Biochemist: The target is the type VI secretion system needle protein Hcp, from Cytophagales.

Target sequence: MPASAIAAYFTATGVPETEVQKCFYELRRSVDQKGRPSSITQGGIITVEIVSSETDNALAEWMVNSYKEGDGDIKFLDDKKGTLKTVQFNKARCIGYAERFDKTPDPSYPDRPSMTLTLTISAEKIMISDAEHNNNWDDKR

Starting binder: SKEKRKKISKMVFDILKDLYSKDLTDLDFYLEFKKRMLKVFDEENIDTLILKFQSDGKARITLTVNTDGNIKTYPYLLGSKKDQ

Predicted structure:
Amino acid sequence: MPASAIAAYFTATGVPETEVQKCFYELRRSVDQKGRPSSITQGGIITVEIVSSETDNALAEWMVNSYKEGDGDIKFLDDKKGTLKTVQFNKARCIGYAERFDKTPDPSYPDRPSMTLTLTISAEKIMISDAEHNNNWDDKR
Amino acid sequence: SKEKRKKISKMVFDILKDLYSKDLTDLDFYLEFKKRMLKVFDEENIDTLILKFQSDGKARITLTVNTDGNIKTYPYLLGSKKDQ
Repeated sequence: MPASAIAAYFTATGVPETEVQKCFYELRRSVDQKGRPSSITQGGIITVEIVSSETDNALAEWMVNSYKEGDGDIKFLDDKKGTLKTVQFNKARCIGYAERFDKTPDPSYPDRPSMTLTLTISAEKIMISDAEHNNNWDDKR
Repeated sequence: SKEKRKKISKMVFDILKDLYSKDLTDLDFYLEFKKRMLKVFDEENIDTLILKFQSDGKARITLTVNTDGNIKTYPYLLGSKKDQ
């Protein structure tokens, strides 16, 4: 009997849907010396790790063009309940691209993928389920 | 071994020299460099290969090679011959 599992899938403009190995994103705010918020909320950076594949050319193209923008999402799925959470991003630019290739797995961790790609993207707008964070890149005021 | 590290370093610089002689876009440079380094990776029994790509006005590739716990990094590899 298979156990319930959570899987994550990354989709972006021009990129086929890809299973995510790891995903991290964060919202935060600075504070002053009295502990009061001293900046607007900071966010929009998403880091994803995926298994390297033949479709990586589209991702490399995204990184090469520092102004290329994409829309997409990361969906977290449960095989019993369907979609648990969606993180949507808009006007996202790729700001980090690293590929790792390992010939021999560490004997202590034999299931570690031998070919991985780590992306860091910066988005103008993120929707975490129904909660929006917008950096307003086009708003000069 | 020391001899193996020298062999791999020569292979890396020979690949770079050949790619610089071609008028490649930054993307094509990266993709061709990756293709050739993956062949070296397999043929020379390299344990780990890391390629980092950065574009901030010109392409830069950072290559990290690990053989038997011996790590060498080739930082600031240029992606095009524009500014020889």

Structural biologist: All structures here are computer models, and their binding effects are predicted rather than measured.

Biochemist: What does F53L do to the binder?

Structural biologist: It is predicted to diminish binding sharply. Phe53, on the binder's first strand, rests against target Met63 and Val64 and shares a backbone hydrogen bond with Tyr97. The leucine candidate cannot be placed reliably, so a need for the larger ring is only an inference.

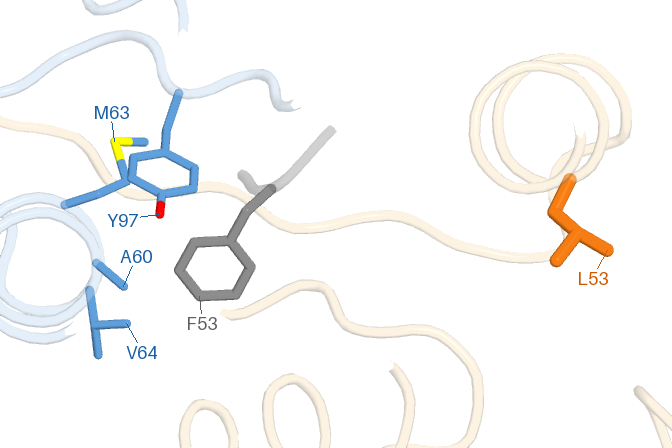
F53L, overlaid on the starting pose near target Met63, Val64 and Tyr97, with the old side chain gray, the new orange and target residues blue. Each close-up shows one of several predicted models, with close polar atoms joined by dashes; some don't hold up in repeat predictions, and the text doesn't count them.

Biochemist: And K34Y+S55F?

Structural biologist: Predicted binding is greatly diminished. Lys34, on the binder's second helix, forms a salt bridge with target Glu99, while Ser55 on the strand grazes target Met63. Losing the charge pair may matter, but the new pose is uncertain and neither swap is isolated.

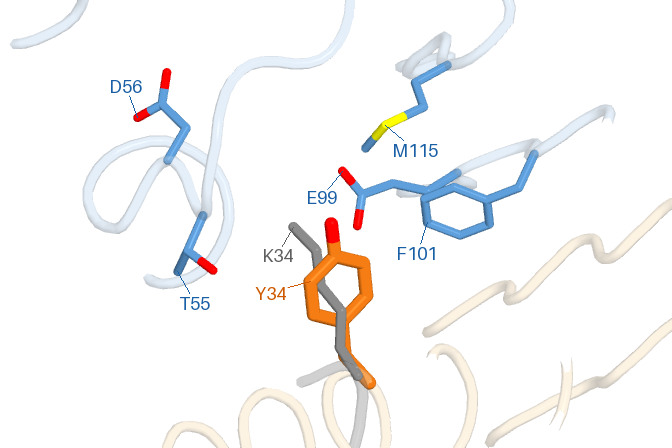
K34Y near target Glu99 and Phe101.

Biochemist: How about L49W+F53R?

Structural biologist: This pair is also predicted to diminish binding severely. Both strand positions keep their backbone bonds. Trp49 adds contacts with target Glu99 and Met115, but binder Leu38 and Phe41 lose target Phe101, suggesting crowding. Arg53 trades packing against target Val64 for a hydrogen bond to its backbone. Either swap could be responsible.

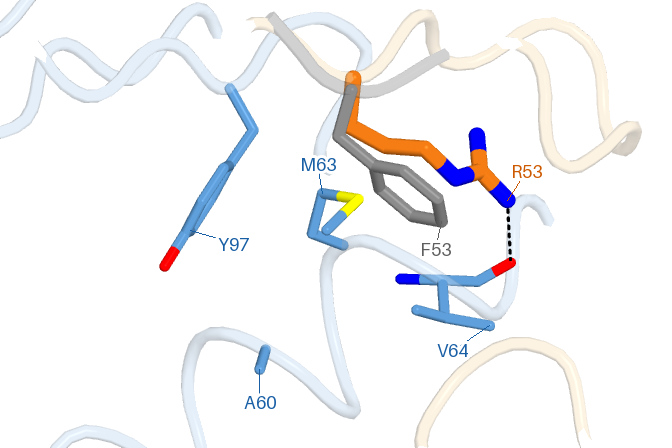
F53R beside target Met63, Val64 and Tyr97.

Biochemist: What happens with D26R+A59G?

Structural biologist: It is predicted to boost binding and becomes the current lead. Position 26, on the second helix, only brushes target Val64 before and after, and loop position 59 has no stable target contact. The contacts don't explain the gain.

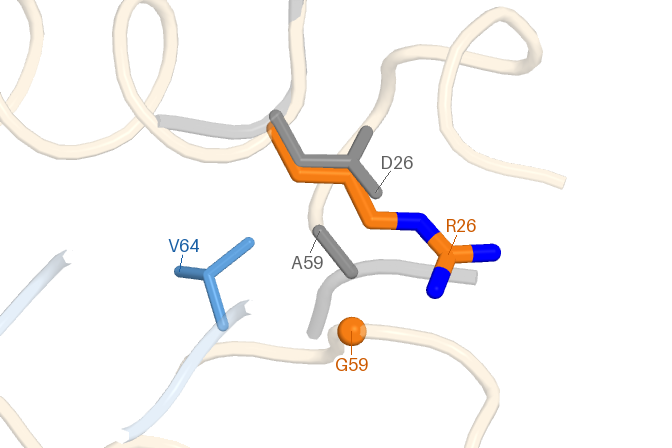
D26R+A59G, shown with target Val64.

Biochemist: And adding I46K+L51V to that lead?

Structural biologist: Predicted binding hardly changes, so neither is kept. Lys46, in a loop, gains a backbone hydrogen bond to target Lys103, and Val51 preserves the strand's bond to target Glu99. Elsewhere, binder Ser55 and Ile61 gain contacts while Phe41, Thr48 and Phe53 lose some, perhaps balancing out.

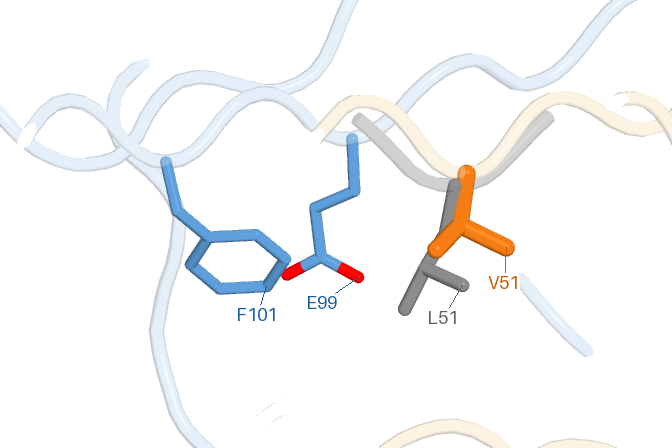
L51V near target Glu99 and Phe101.

Biochemist: What about I50V?

Structural biologist: Binding is expected to stay about level. Both branched side chains lie against target Arg100, so isoleucine's extra carbon seems dispensable at this strand position.

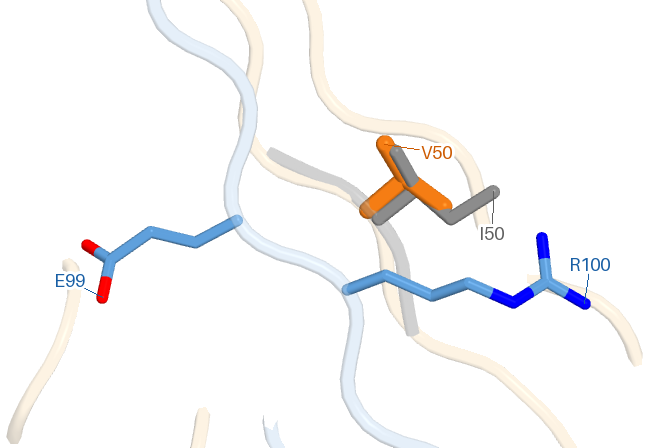
I50V beside target Glu99 and Arg100.

Biochemist: How does L49Y fare?

Structural biologist: It is predicted to diminish binding. Tyr49 retains leucine's backbone bond and packing with target Phe101, but binder Leu38 and Phe41 lose that ring, as in the tryptophan candidate. A bulky residue here may keep the helix from closing around it.

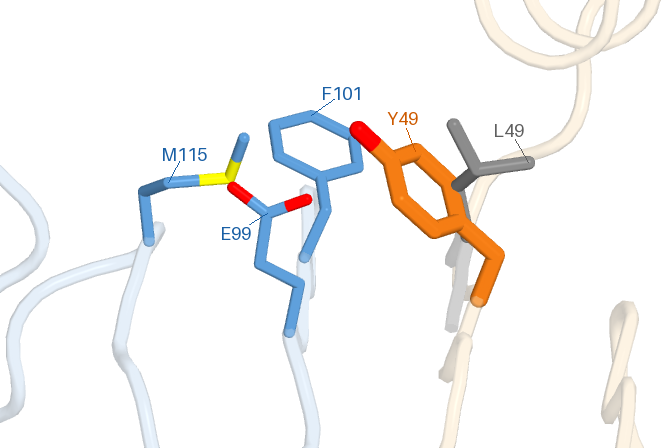
L49Y near target Glu99, Phe101 and Met115.

Biochemist: And T48Y?

Structural biologist: The prediction is essentially unchanged. On the strand, Thr48 touches target Arg100 and hydrogen-bonds to Asp102. Tyrosine gives up that bond but leans on both residues, which may compensate.

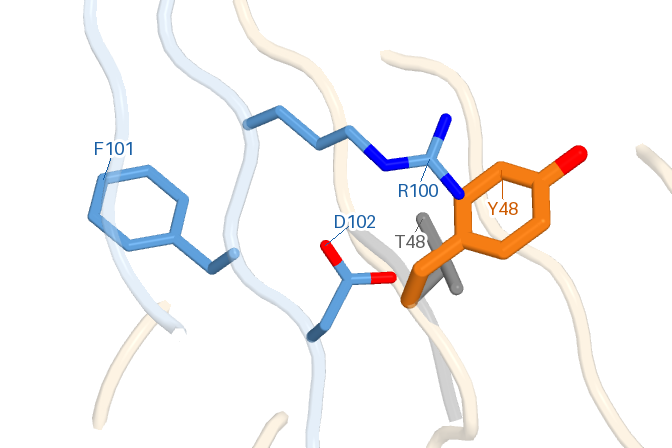
T48Y beside target Arg100 and Asp102.

Biochemist: What does D47A+L49M do?

Structural biologist: It roughly matches the current lead in predicted binding. Ala47, in the loop before the strand, keeps the backbone bond to target Lys103. Met49 holds target Phe101 as leucine does, and its flexible, nonpolar chain apparently leaves room for the helix.

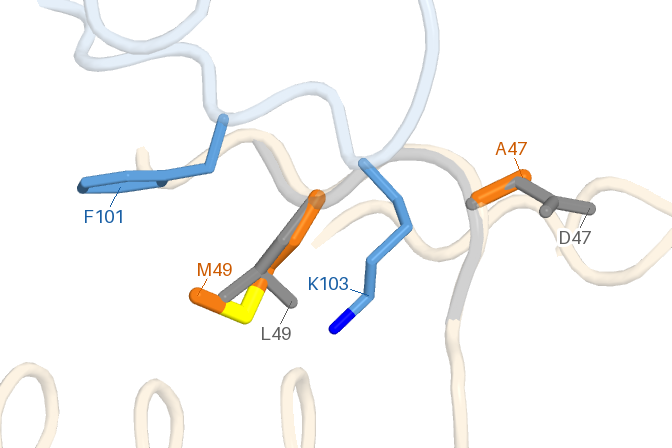
D47A+L49M with target Phe101 and Lys103.

Biochemist: And L49R?

Structural biologist: That swap is predicted to diminish binding steeply. Arg49 keeps leucine's contacts with target Phe101 but brings positive charge close to target Lys103, and binder Leu38 and Phe41 again lose the ring. Repulsion probably compounds the disturbed packing.

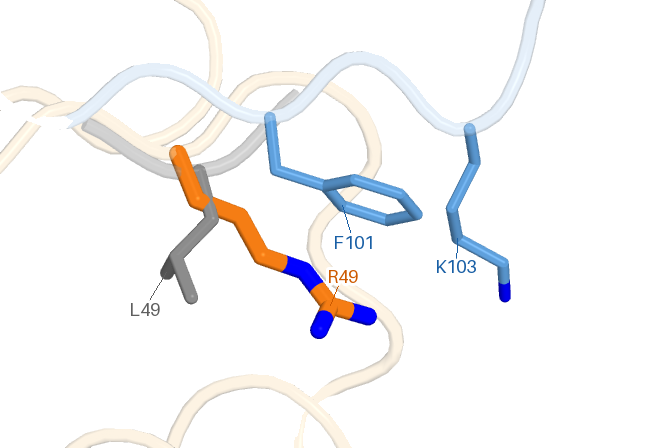
L49R near target Phe101 and Lys103.

Biochemist: What about D47S?

Structural biologist: No real change in binding is predicted. The bond to target Lys103 runs between backbones, so serine makes it just as aspartate does.

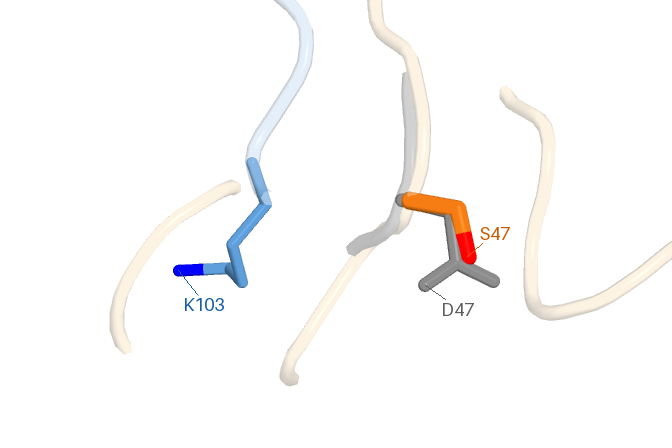
D47S beside target Lys103.

Biochemist: How does D18E compare?

Structural biologist: Modelled binding stays about the same. This position is on the binder's first helix, where neither acidic side chain consistently reaches the target.

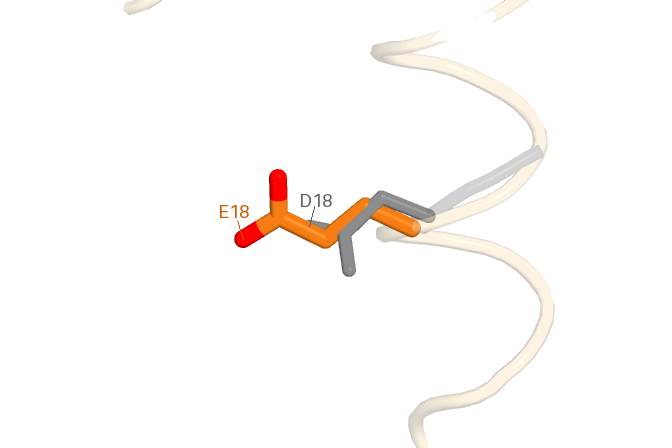
D18E, with no target residue near enough to draw.

Biochemist: And Y30K+L38I?

Structural biologist: Together they are predicted to diminish binding. On the second helix, Tyr30 lies against target Tyr97 and hydrogen-bonds to Glu99. Lysine loses both and meets target Val64, which binder Phe53 no longer touches. Ile38 preserves contact with target Phe101, so the lost tyrosine is the likelier cause, though it isn't isolated.

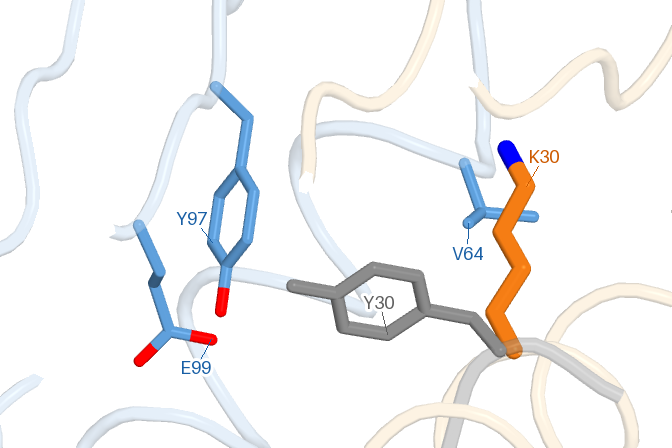
Y30K near target Val64, Tyr97 and Glu99.

Biochemist: What happens with I46V?

Structural biologist: Predicted binding holds steady. Either loop residue only skims target Lys103, so shortening the side chain probably removes little.

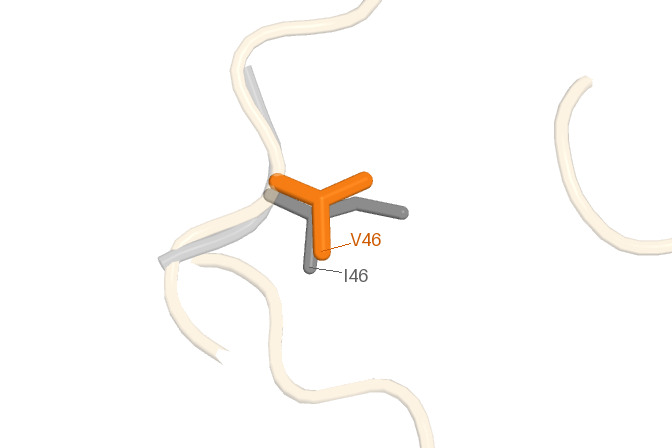
I46V, with no target residue close enough to show.

Biochemist: And D47G?

Structural biologist: This candidate is predicted to boost binding and becomes the current lead. Gly47 keeps the backbone bond to target Lys103. Binder Phe41 gains a backbone hydrogen bond to that lysine, and binder Lys34 and Leu51 now reach target Phe101. Since the serine and alanine candidates show no gain, glycine's backbone freedom is a likelier explanation than removal of the charge.

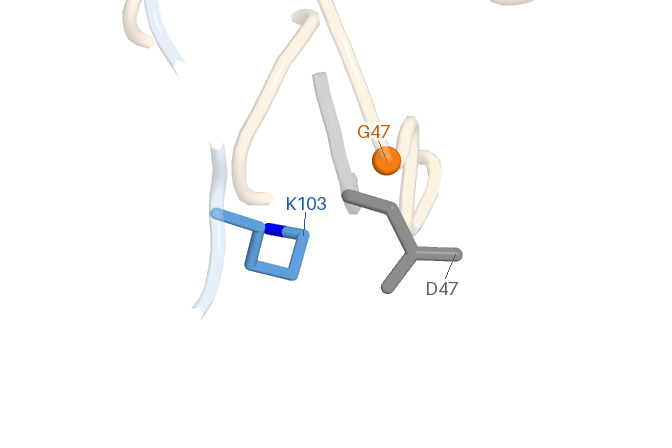
D47G beside target Lys103.

Biochemist: What does R26L+F53R do?

Structural biologist: Predicted binding is diminished. In the current lead, Arg26 touches target Val64 and hydrogen-bonds to its backbone, and leucine keeps only the touch. Arg53 retains the backbone bond to target Tyr97 but loses phenylalanine's packing with Met63, Val64 and Tyr97. Charge seems ill suited to that largely nonpolar patch, though both swaps may contribute.

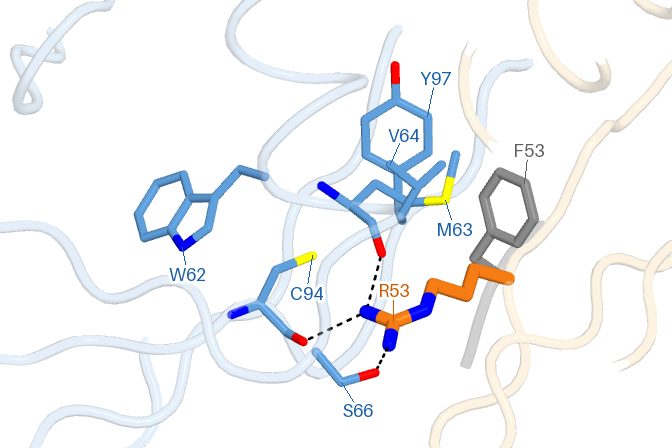
F53R among target Met63, Val64 and Tyr97.

Biochemist: Which candidate ranks highest overall?

Structural biologist: The one carrying D26R+D47G+A59G, which is predicted to boost binding greatly over the start and has a confidently modelled interface.

Its sequence: SKEKRKKISKMVFDILKDLYSKDLTRLDFYLEFKKRMLKVFDEENIGTLILKFQSDGKGRITLTVNTDGNIKTYPYLLGSKKDQ

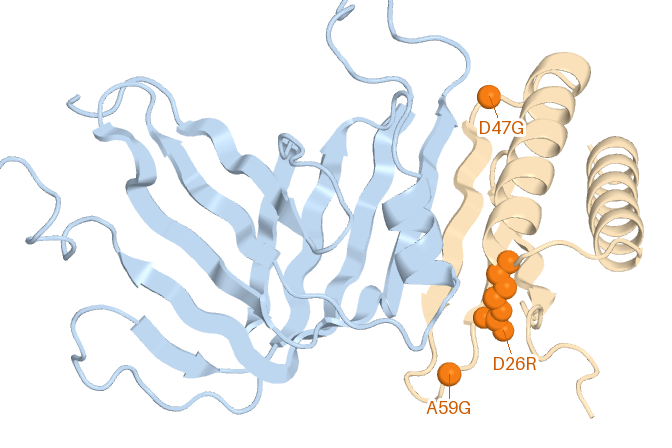
The final complex, with the target pale blue, the binder pale orange and side chains that differ from the start as orange spheres.

Biochemist: So what does this target want from a binder?

Structural biologist: The predictions favor a strand and its preceding loop pairing with the target's backbone, from binder positions 47, 49, 51, 53 and 55 to target Lys103, Phe101, Glu99, Tyr97 and Ile95, respectively. Glycine does best among the residues tried at 47.

They also favor two nonpolar clusters. Binder Phe53 covers target Met63, Val64 and Tyr97, while leucine or methionine at binder position 49 shares target Phe101 with binder Leu38 and Phe41. Along the binder's helix, Tyr30 and Lys34 offer target Glu99 a hydrogen bond and an opposite charge, Asp42 pairs with target Lys103, and Arg26 bonds to the backbone of target Val64.

Binder positions 18, 46, 48 and 50 tolerate the swaps tried. The predictions argue against large rings or positive charge at 49, against leucine or arginine at 53 and, less certainly, against giving up Tyr30 or Lys34.